# Mutations at the interface of a nanobody and a Cupriavidus DUF2795 protein

The target, a DUF2795 domain-containing protein from Cupriavidus: MANDKRPQGNPRPDRWDPDALGQALRGLDYPATRGALISTARDNAADDAIVDALMGIPEQNYRNAAEVSEAVARQLGA

The starting design, a 124-residue nanobody (VHH): QVQLQESGGGLVQAGGSLRLSCAASGRISSNFIMGWFRQAPGKEREFVAAVYLSSGFAYYADSVKGRFTISRDNAKNTVFLQMNSLKPEDTAVYYCAGRDDNFLSTTEEKYDYWGKGTQVTVSS

Modelled complex:
């Protein structure tokens, strides 16, 4: 809970970062569920902001990375 | 093997508009991502915009957001860059770039296919 104001400037990003998302989800086979996305991101040591964004996207079967990217963009910087 | 061909560059006055096109030929996967980078004299090549051919979902550099629009015509494997409200600092060679990967990138080293570039000059 104390992360909402971090002294090091580790706040929520102002804008989603497509390169960071790509690293977080490398190696994933599509289609993928939200649970698989979250598990993969954690296995790839993704930043907490990316994992948090993934926890907030709609529960559905994501057919490709473009669908995931669009959903994450809405969570991080719409 | 993919080949990219740009067109539409030219000279325009500040505040004006231009539309760039980039046609991709060869074997284009369902995961293909196309975009634009630009290089002004004496500067490094920088990301402008890119789009997933699969969905039309796009990402823009902050410096062009709200002024530039990238779009696609999948029937022709072509992307367009509509550039409005042009400024002299938009003067550059614009390069079409292609990436065969799941995720869009803003990093030029991640793009495997490049066009020859088209000059855009915005006069004051």

The site is mainly helical. One side includes target Pro18, Asp19, Leu21, Gly22 and Leu25, with Trp16 in a nearby loop, and the other includes Ala65, Ala66, Ser69, Glu70 and Ala73. The nanobody, numbered sequentially along its chain, meets this surface chiefly through its CDR2 and CDR3 loops.

All structures and binding outcomes here are computed, and none has been measured experimentally. Each mutant is built on the best design so far, called the parent. Mutations always refer to the binder.

## CDR3 and its CDR2 neighbors

The effect of p.Phe103Tyr/p.Leu104Phe/p.Thr106Arg, all in CDR3, is to strengthen predicted binding. Tyr103 keeps the phenylalanine's contacts with target Leu21, Gly22, Leu25 and Ala65, and also reaches Tyr30, packing and hydrogen bonding there. Phe104 replaces leucine against target Pro18, a good partner for an aromatic ring. Arg106 gives up the threonine's side-chain hydrogen bond to target Asp19 but keeps the backbone one, rests against Pro7 and forms a salt bridge with Asp17.

The pose also shifts. Binder Asn31 now meets target Ala66, and binder Thr107 hydrogen bonds to Asp19, while Phe57 loses its packing on target Trp16 and Ser69, and Asn102 its packing on Ala65. The gain cannot be assigned to one mutation, and all three are carried forward in the new parent.

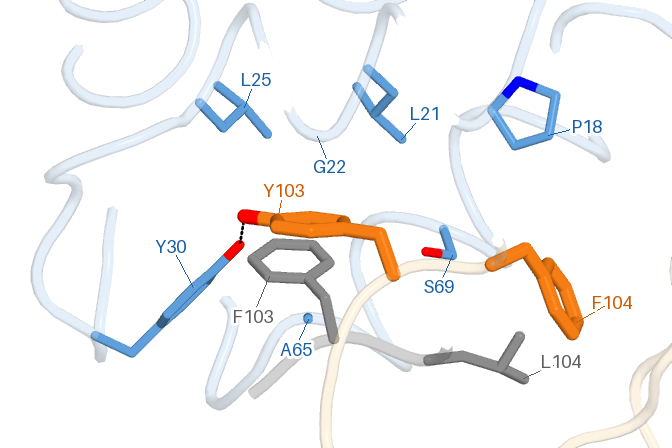
p.Phe103Tyr/p.Leu104Phe near target Pro18, Leu21, Leu25 and Tyr30, with old side chains in gray, new ones in orange and target residues in blue. Throughout, dashed lines are the polar contacts of just the one model drawn; the text follows the consensus of the predictions, so the two can differ.

The p.Phe57Lys/p.Phe104His mutant falls far short of the parent in predicted binding. In the parent, Phe57 of CDR2 lies against target Glu70 and Ala73, and Phe104 covers Pro18. The mutant cannot be placed reliably, so its own contacts are unknown. Lysine could in principle pair with Glu70, but making both side chains more polar probably costs nonpolar packing.

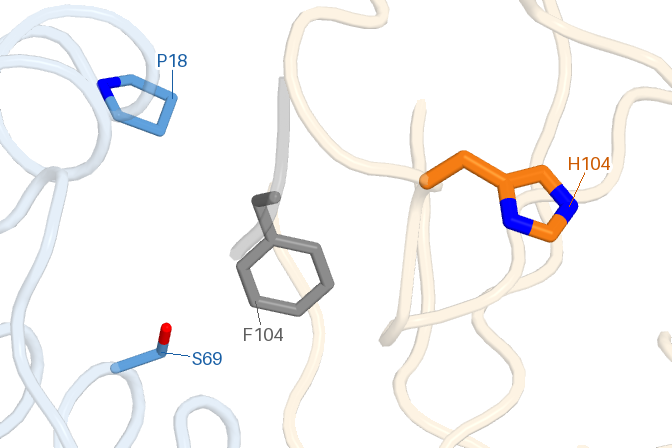
p.Phe104His, overlaid on the parent's pose, with target Pro18 and Ser69.

With p.Ser55Gly/p.Ser105Thr in place, the binder is expected to bind much more weakly, and no dependable complex emerges. Ser55 of CDR2 only grazes target Glu70, whereas Ser105 hydrogen bonds to Asp19. Threonine retains a hydroxyl, so the contacts do not readily explain so large a drop. Its extra methyl may crowd CDR3, or glycine may loosen CDR2.

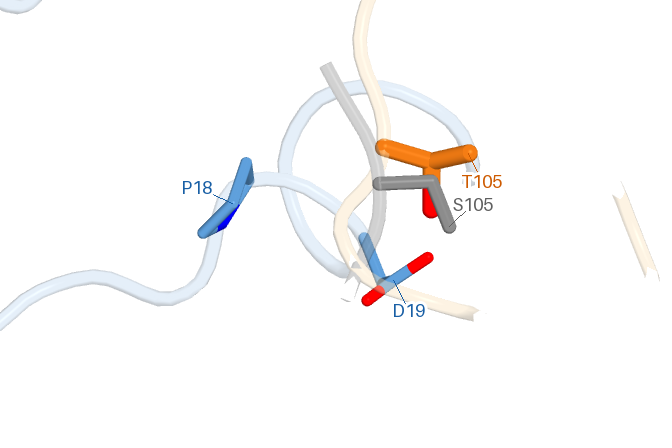
p.Ser105Thr, overlaid on the parent's pose, with target Pro18 and Asp19.

Against the parent, p.Tyr103Leu/p.Ser105Thr ranks far lower for predicted binding, with an uncertain pose. Leucine cannot reproduce the hydrogen bond from Tyr103 to target Tyr30 and offers less surface to the patch around Leu21 and Leu25. Thr105 is shared with the previous mutant, however, and may contribute to both losses.

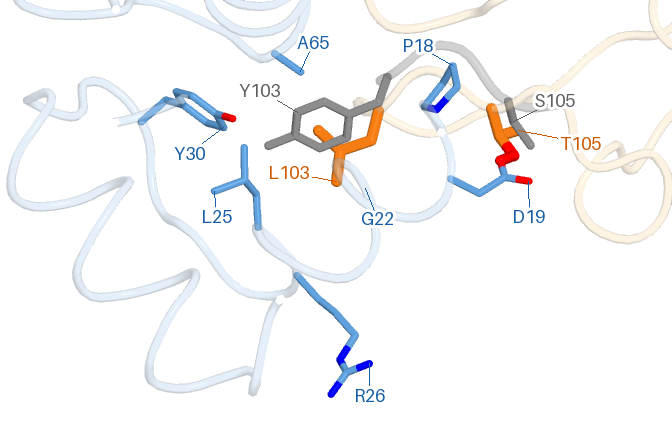
p.Tyr103Leu/p.Ser105Thr near target Asp19, Gly22, Leu25 and Tyr30.

After p.Ser55Ala/p.Ser105Tyr/p.Thr107Val, the modelled interface is much less stable and has no reliable geometry. Ser105 and Thr107 both hydrogen bond to target Asp19 in the parent. Tyrosine moves the first hydroxyl far from the backbone and valine removes the second, which plausibly leaves the carboxylate poorly satisfied. Ala55 alters only a marginal contact.

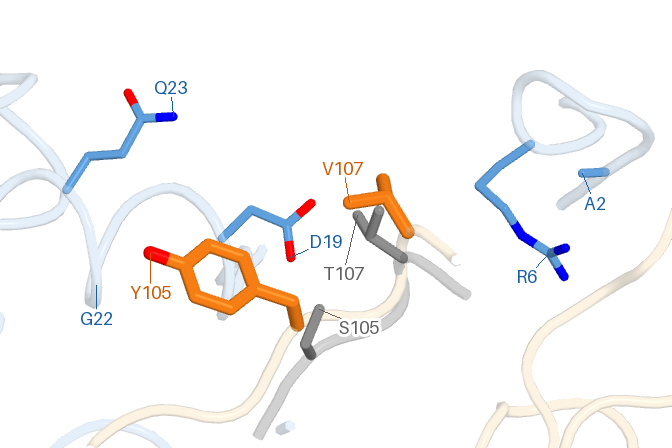
p.Ser105Tyr/p.Thr107Val near target Asp19, Gly22 and Gln23.

In p.Phe57Trp/p.Ser105Asn/p.Arg106Lys, predicted binding is greatly diminished, and the placement is unresolved. Each mutation keeps the general chemistry but changes the shape. Tryptophan enlarges the ring beside target Ala73, asparagine lengthens the donor to Asp19, and lysine replaces the guanidinium paired with Asp17. Preserving chemical class appears insufficient for at least one of these positions.

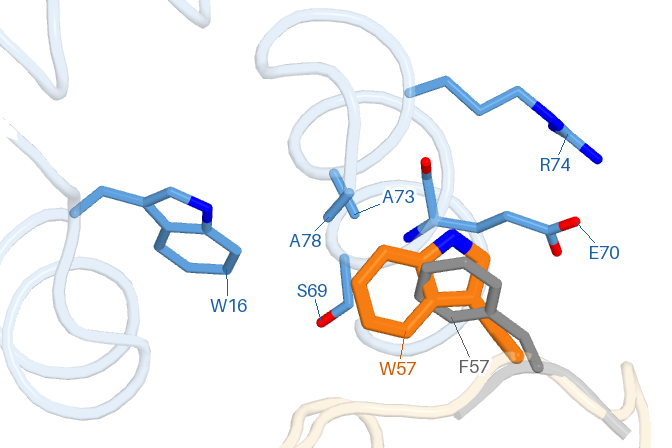
p.Phe57Trp, overlaid on the parent's pose, with target Trp16, Glu70, Ala73 and Arg74.

## CDR2 and the helical face around target Ser69

The effect of p.Tyr52Leu/p.Phe57Val/p.Tyr59Thr is to weaken predicted binding sharply, leaving no trustworthy pose. In the parent, Tyr52 packs against target Ala66 and Ser69 and hydrogen bonds to the latter, Phe57 covers Glu70 and Ala73, and Tyr59 touches Pro18. Alanine and serine present a shallow surface that broad rings can cover, and the smaller replacements probably fall short of it.

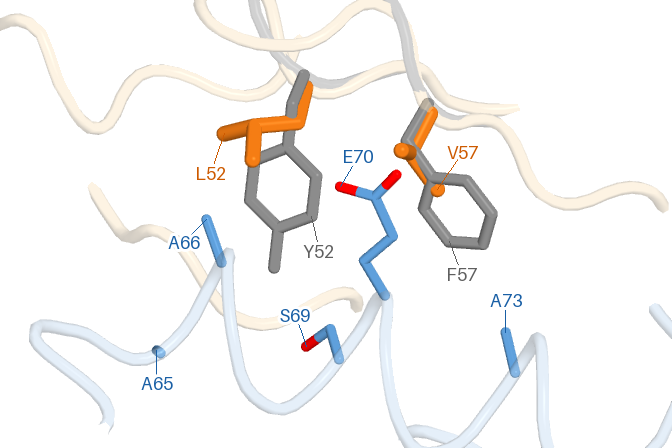
p.Tyr52Leu/p.Phe57Val, overlaid on the parent's pose, with target Ala66, Ser69, Glu70 and Ala73.

The p.Tyr52Phe/p.Ser55Asp/p.Phe57Trp mutant is predicted to underperform the parent by a wide margin, and its position on the target is uncertain. The rings remain, but Phe52 lacks a hydroxyl for target Ser69, Asp55 may bring a negative charge close to Glu70, and Trp57 adds bulk. Any of these could be responsible.

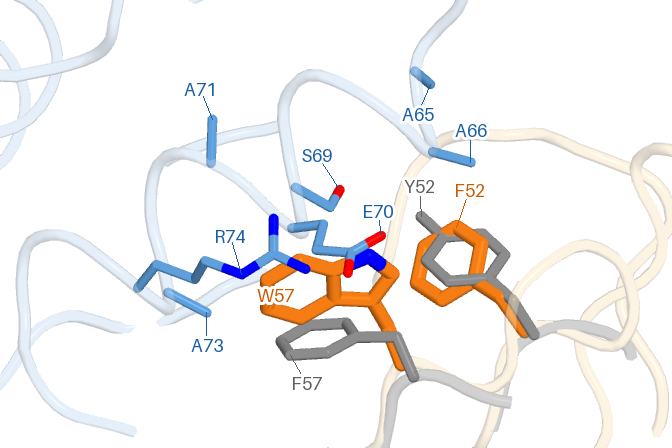
p.Tyr52Phe/p.Phe57Trp, overlaid on the parent's pose, with target Ala66, Ser69, Glu70 and Ala73.

## Polar contacts at target Asp19 and Ser69

With p.Ser105Ala/p.Glu109Thr, the binder is expected to hold the target far less well, and no convincing arrangement is found. Glu109 in CDR3 has no persistent target contact, while alanine removes the hydroxyl that Ser105 offers to Asp19. Losing that hydrogen bond is the simpler explanation, although Glu109 could help shape the loop.

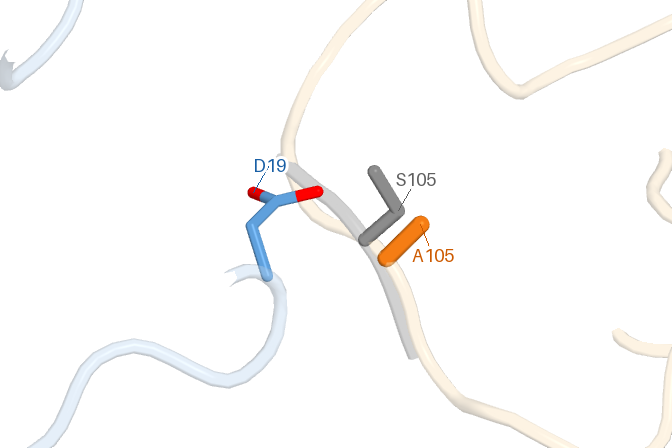
p.Ser105Ala, overlaid on the parent's pose, with target Asp19.

Compared with the parent, p.Tyr52Thr/p.Phe57Leu/p.Lys110Asn ranks much lower for computed binding and lacks a settled pose. Threonine is probably too short to put its hydroxyl where Tyr52 meets target Ser69, and leucine removes the flat ring over Ala73. Lys110 of CDR3 only brushes target Asp19, but its positive charge may also help near that acid.

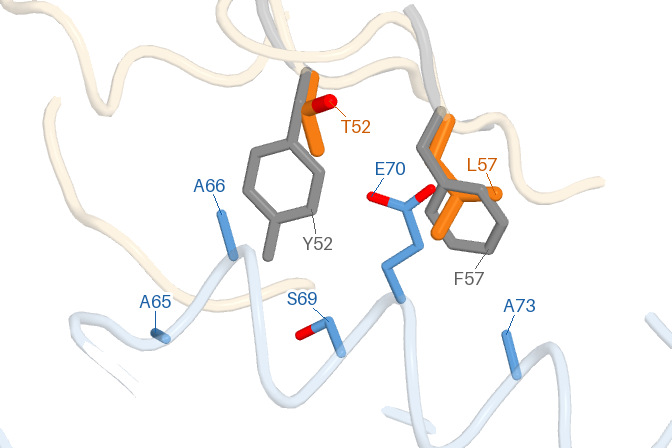
p.Tyr52Thr/p.Phe57Leu, overlaid on the parent's pose, with target Ala66, Ser69, Glu70 and Ala73.

The interface after p.Tyr52Ser/p.Asn102Ser/p.Ser105Asp is predicted to be far less stable, and its contacts cannot be assigned. Ser52 gives up the ring that lies on target Ala66 and Ser69. Asp105 replaces a hydrogen bond donor to Asp19 with a like charge, which would be expected to repel it. Asn102 makes only glancing contact with target Ala65 and Ala66.

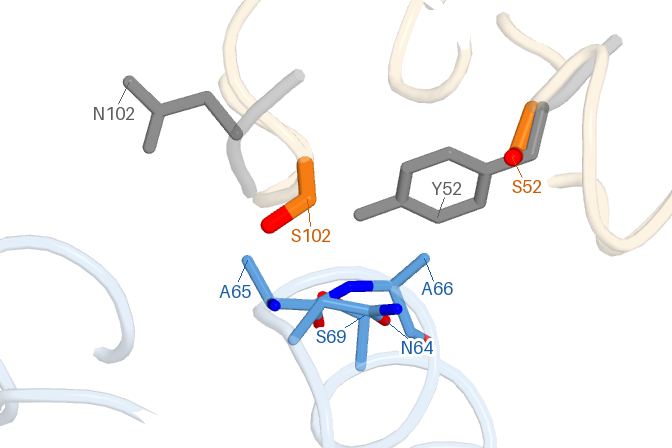
p.Tyr52Ser/p.Asn102Ser, overlaid on the parent's pose, with target Asn64, Ala65, Ala66 and Ser69.

## Position 103 and the CDR2 surface

In p.Tyr52Phe/p.Phe57Met/p.Tyr103Phe, modelled binding is strongly reduced, with no reliable placement. The mutant loses the hydroxyls that bond to target Ser69 and Tyr30, and trades the ring at position 57 for a flexible chain. Phe103 already sat against target Leu21 and Leu25 in the starting design, so the CDR2 mutations are the likelier cause.

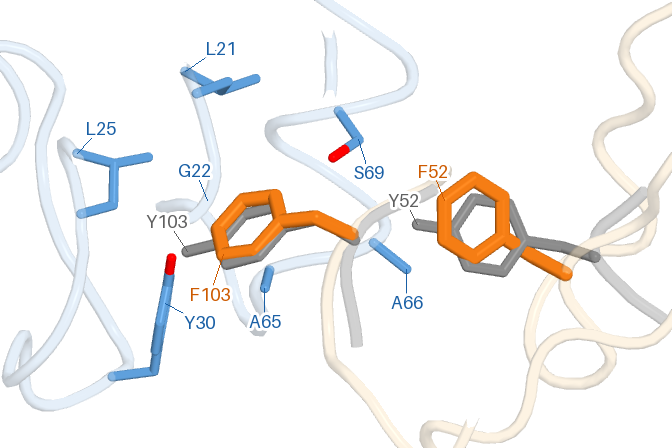
p.Tyr52Phe/p.Tyr103Phe near target Leu21, Leu25, Tyr30, Ala66 and Ser69.

The effect of p.Tyr52Leu/p.Ala58Thr/p.Tyr103Leu is a large fall in predicted binding, and the pose is ill defined. Ala58 of CDR2 has no consistent contact with the target. Both leucines remove a ring and a hydroxyl, probably thinning the packing around target Ser69 and Leu25 at once.

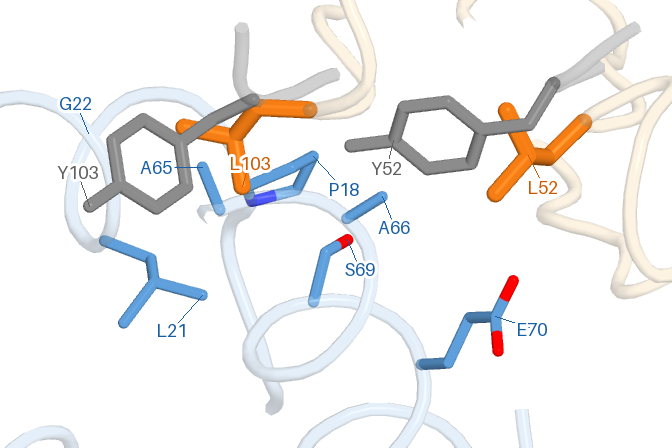
p.Tyr52Leu/p.Tyr103Leu near target Leu21, Gly22, Ala65, Ala66 and Ser69.

The p.Ser55Tyr/p.Phe57Val/p.Tyr103Trp mutant trails the parent badly in computed binding and yields no credible complex. Trp103 may be too wide for the space that tyrosine fills among target Leu21, Gly22, Leu25 and Ala65. Its effect cannot be separated from the lost ring at position 57 or the added bulk at position 55, near target Glu70.

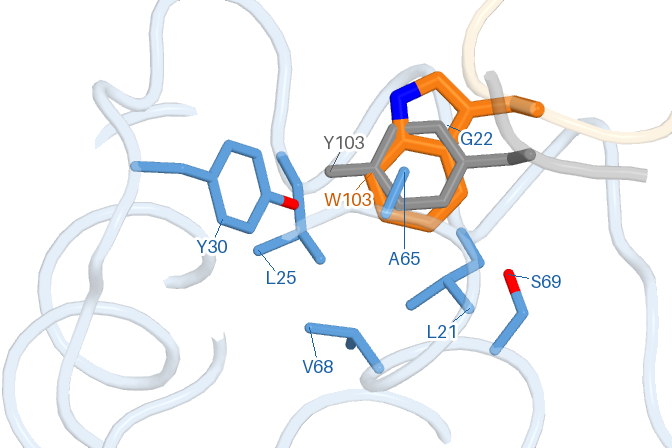
p.Tyr103Trp near target Leu21, Gly22, Leu25, Tyr30 and Val68.

With p.Tyr59Asp/p.Tyr103Phe in place, the binder is predicted to bind better. Asp59 exchanges the tyrosine's packing on target Pro18 for a hydrogen bond to Trp16. Phe103 loses contact with target Tyr30, but keeps Leu21, Gly22, Leu25 and Ala65 and adds Val68, a largely nonpolar setting that suits a ring without a hydroxyl. Binder Arg106 loses its salt bridge to target Asp17.

Neither that salt bridge nor the bond to Tyr30 therefore seems essential. The mutations are not tested separately, and both pass into the new parent.

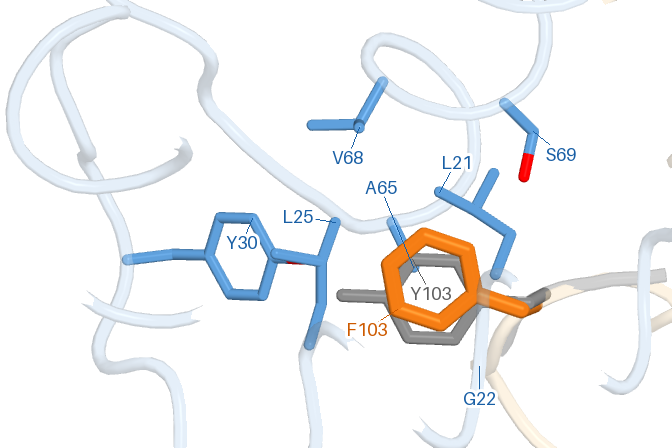
p.Tyr103Phe near target Leu21, Leu25, Tyr30, Ala65 and Val68.

## CDR1 and the contacts around target Trp16 to Asp19

Against this parent, p.Asn31Thr/p.Thr107Tyr ranks about equally for predicted binding. Thr31 in CDR1 loses the asparagine's contact with target Ala66, and Tyr107 packs against Asp19 where threonine hydrogen bonded to it. Binder Phe57 regains target Ser69 and binder Asn102 regains Ala65, while Phe103 loses Val68. These exchanges appear to balance, and the parent is retained.

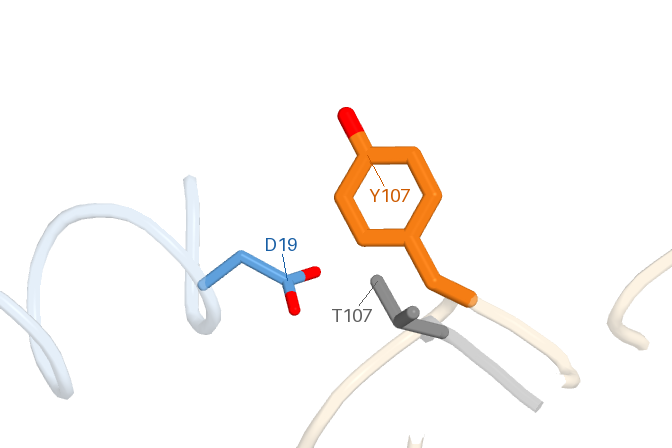
p.Thr107Tyr beside target Asp19.

After p.Tyr52Asn/p.Phe104Asp/p.Ser105Pro, the modelled interface is much less stable and cannot be located with certainty. Asn52 lacks the ring that covers target Ala66 and Ser69. Asp104 replaces the ring on Pro18 with a charge near an acidic stretch of the target. Pro105 cannot donate a hydrogen bond to Asp19 and may distort CDR3.

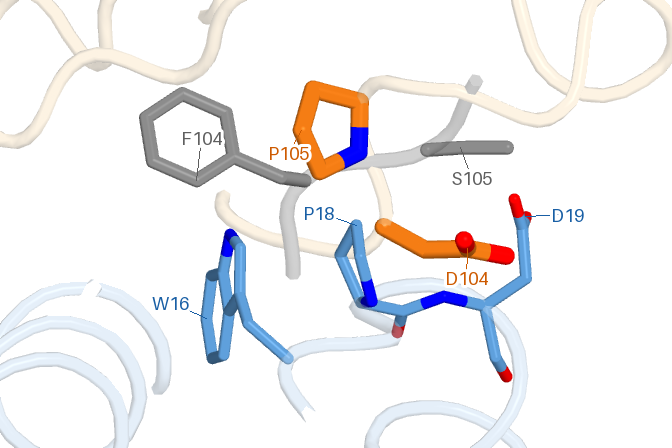
p.Phe104Asp/p.Ser105Pro, overlaid on the parent's pose, with target Trp16, Pro18 and Asp19.

In p.Asp59Tyr/p.Asn102Val/p.Arg106Ser, predicted binding is greatly diminished, without a dependable pose. The mutant removes the aspartate bonded to target Trp16 and shortens Arg106, which in this parent packs on Pro18. The backbone bond from position 106 to Asp19 needs no particular side chain, and earlier parents carried Tyr59. Lost arginine packing, or an effect of Val102 on the loop despite that position's slight contact, may therefore contribute.

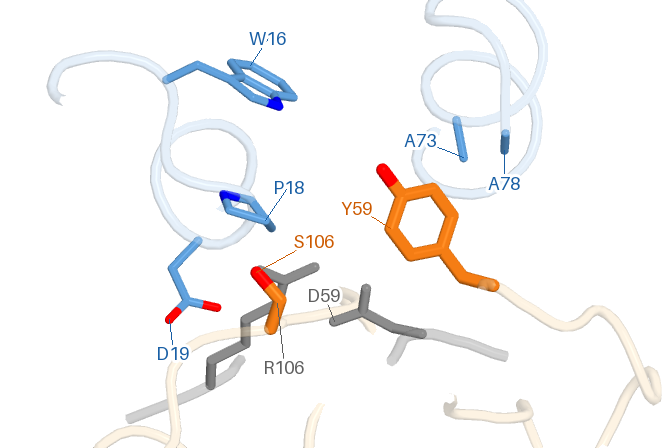
p.Asp59Tyr/p.Arg106Ser near target Trp16, Pro18 and Asp19.

## What the predictions favor at this site

The best design overall carries p.Tyr59Asp/p.Leu104Phe/p.Thr106Arg relative to the start, with position 103 back at phenylalanine. Its predicted binding is far better than that of the starting design, and its interface is modelled with confidence.

Its sequence is: QVQLQESGGGLVQAGGSLRLSCAASGRISSNFIMGWFRQAPGKEREFVAAVYLSSGFADYADSVKGRFTISRDNAKNTVFLQMNSLKPEDTAVYYCAGRDDNFFSRTEEKYDYWGKGTQVTVSS

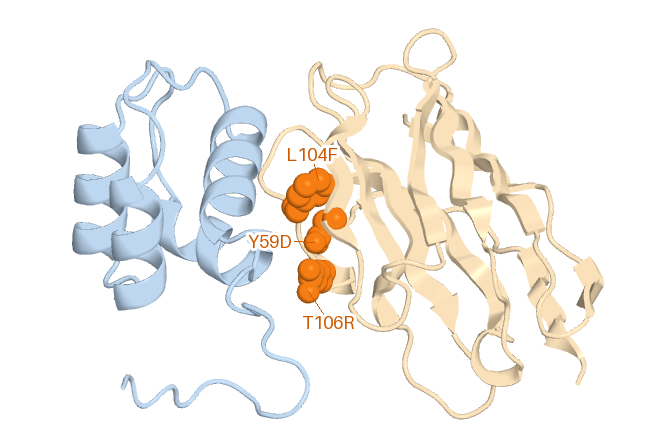
The final complex, with the target in pale blue, the binder in pale orange and the side chains that differ from the start as orange spheres.

The predictions favor aromatic rings over the target's helices: binder Tyr52 on Ala66 and Ser69 with its hydroxyl bonded to the serine, Phe57 on Glu70 and Ala73, and Phe104 on Pro18. Phe103 suits the patch formed by target Leu21, Gly22, Leu25, Ala65 and Val68, where tyrosine is also accommodated.

Polar contacts complete the site. Target Asp19 takes hydrogen bonds from binder Ser105, Thr107 and the backbone of Arg106, whose side chain rests on Pro18. Binder Asp59 bonds to target Trp16. Positions 31 and 107 appear more tolerant, since they change together without a clear cost.

The predictions disfavor mutants that replace Tyr52, Phe57 or Ser105, even conservatively, and those with leucine or tryptophan at position 103 or a polar residue at 104. Acidic side chains close to target Asp19 or Glu70 also look unpromising. Because every mutant combines mutations, these preferences are inferred from recurring patterns, and none is established for a single position.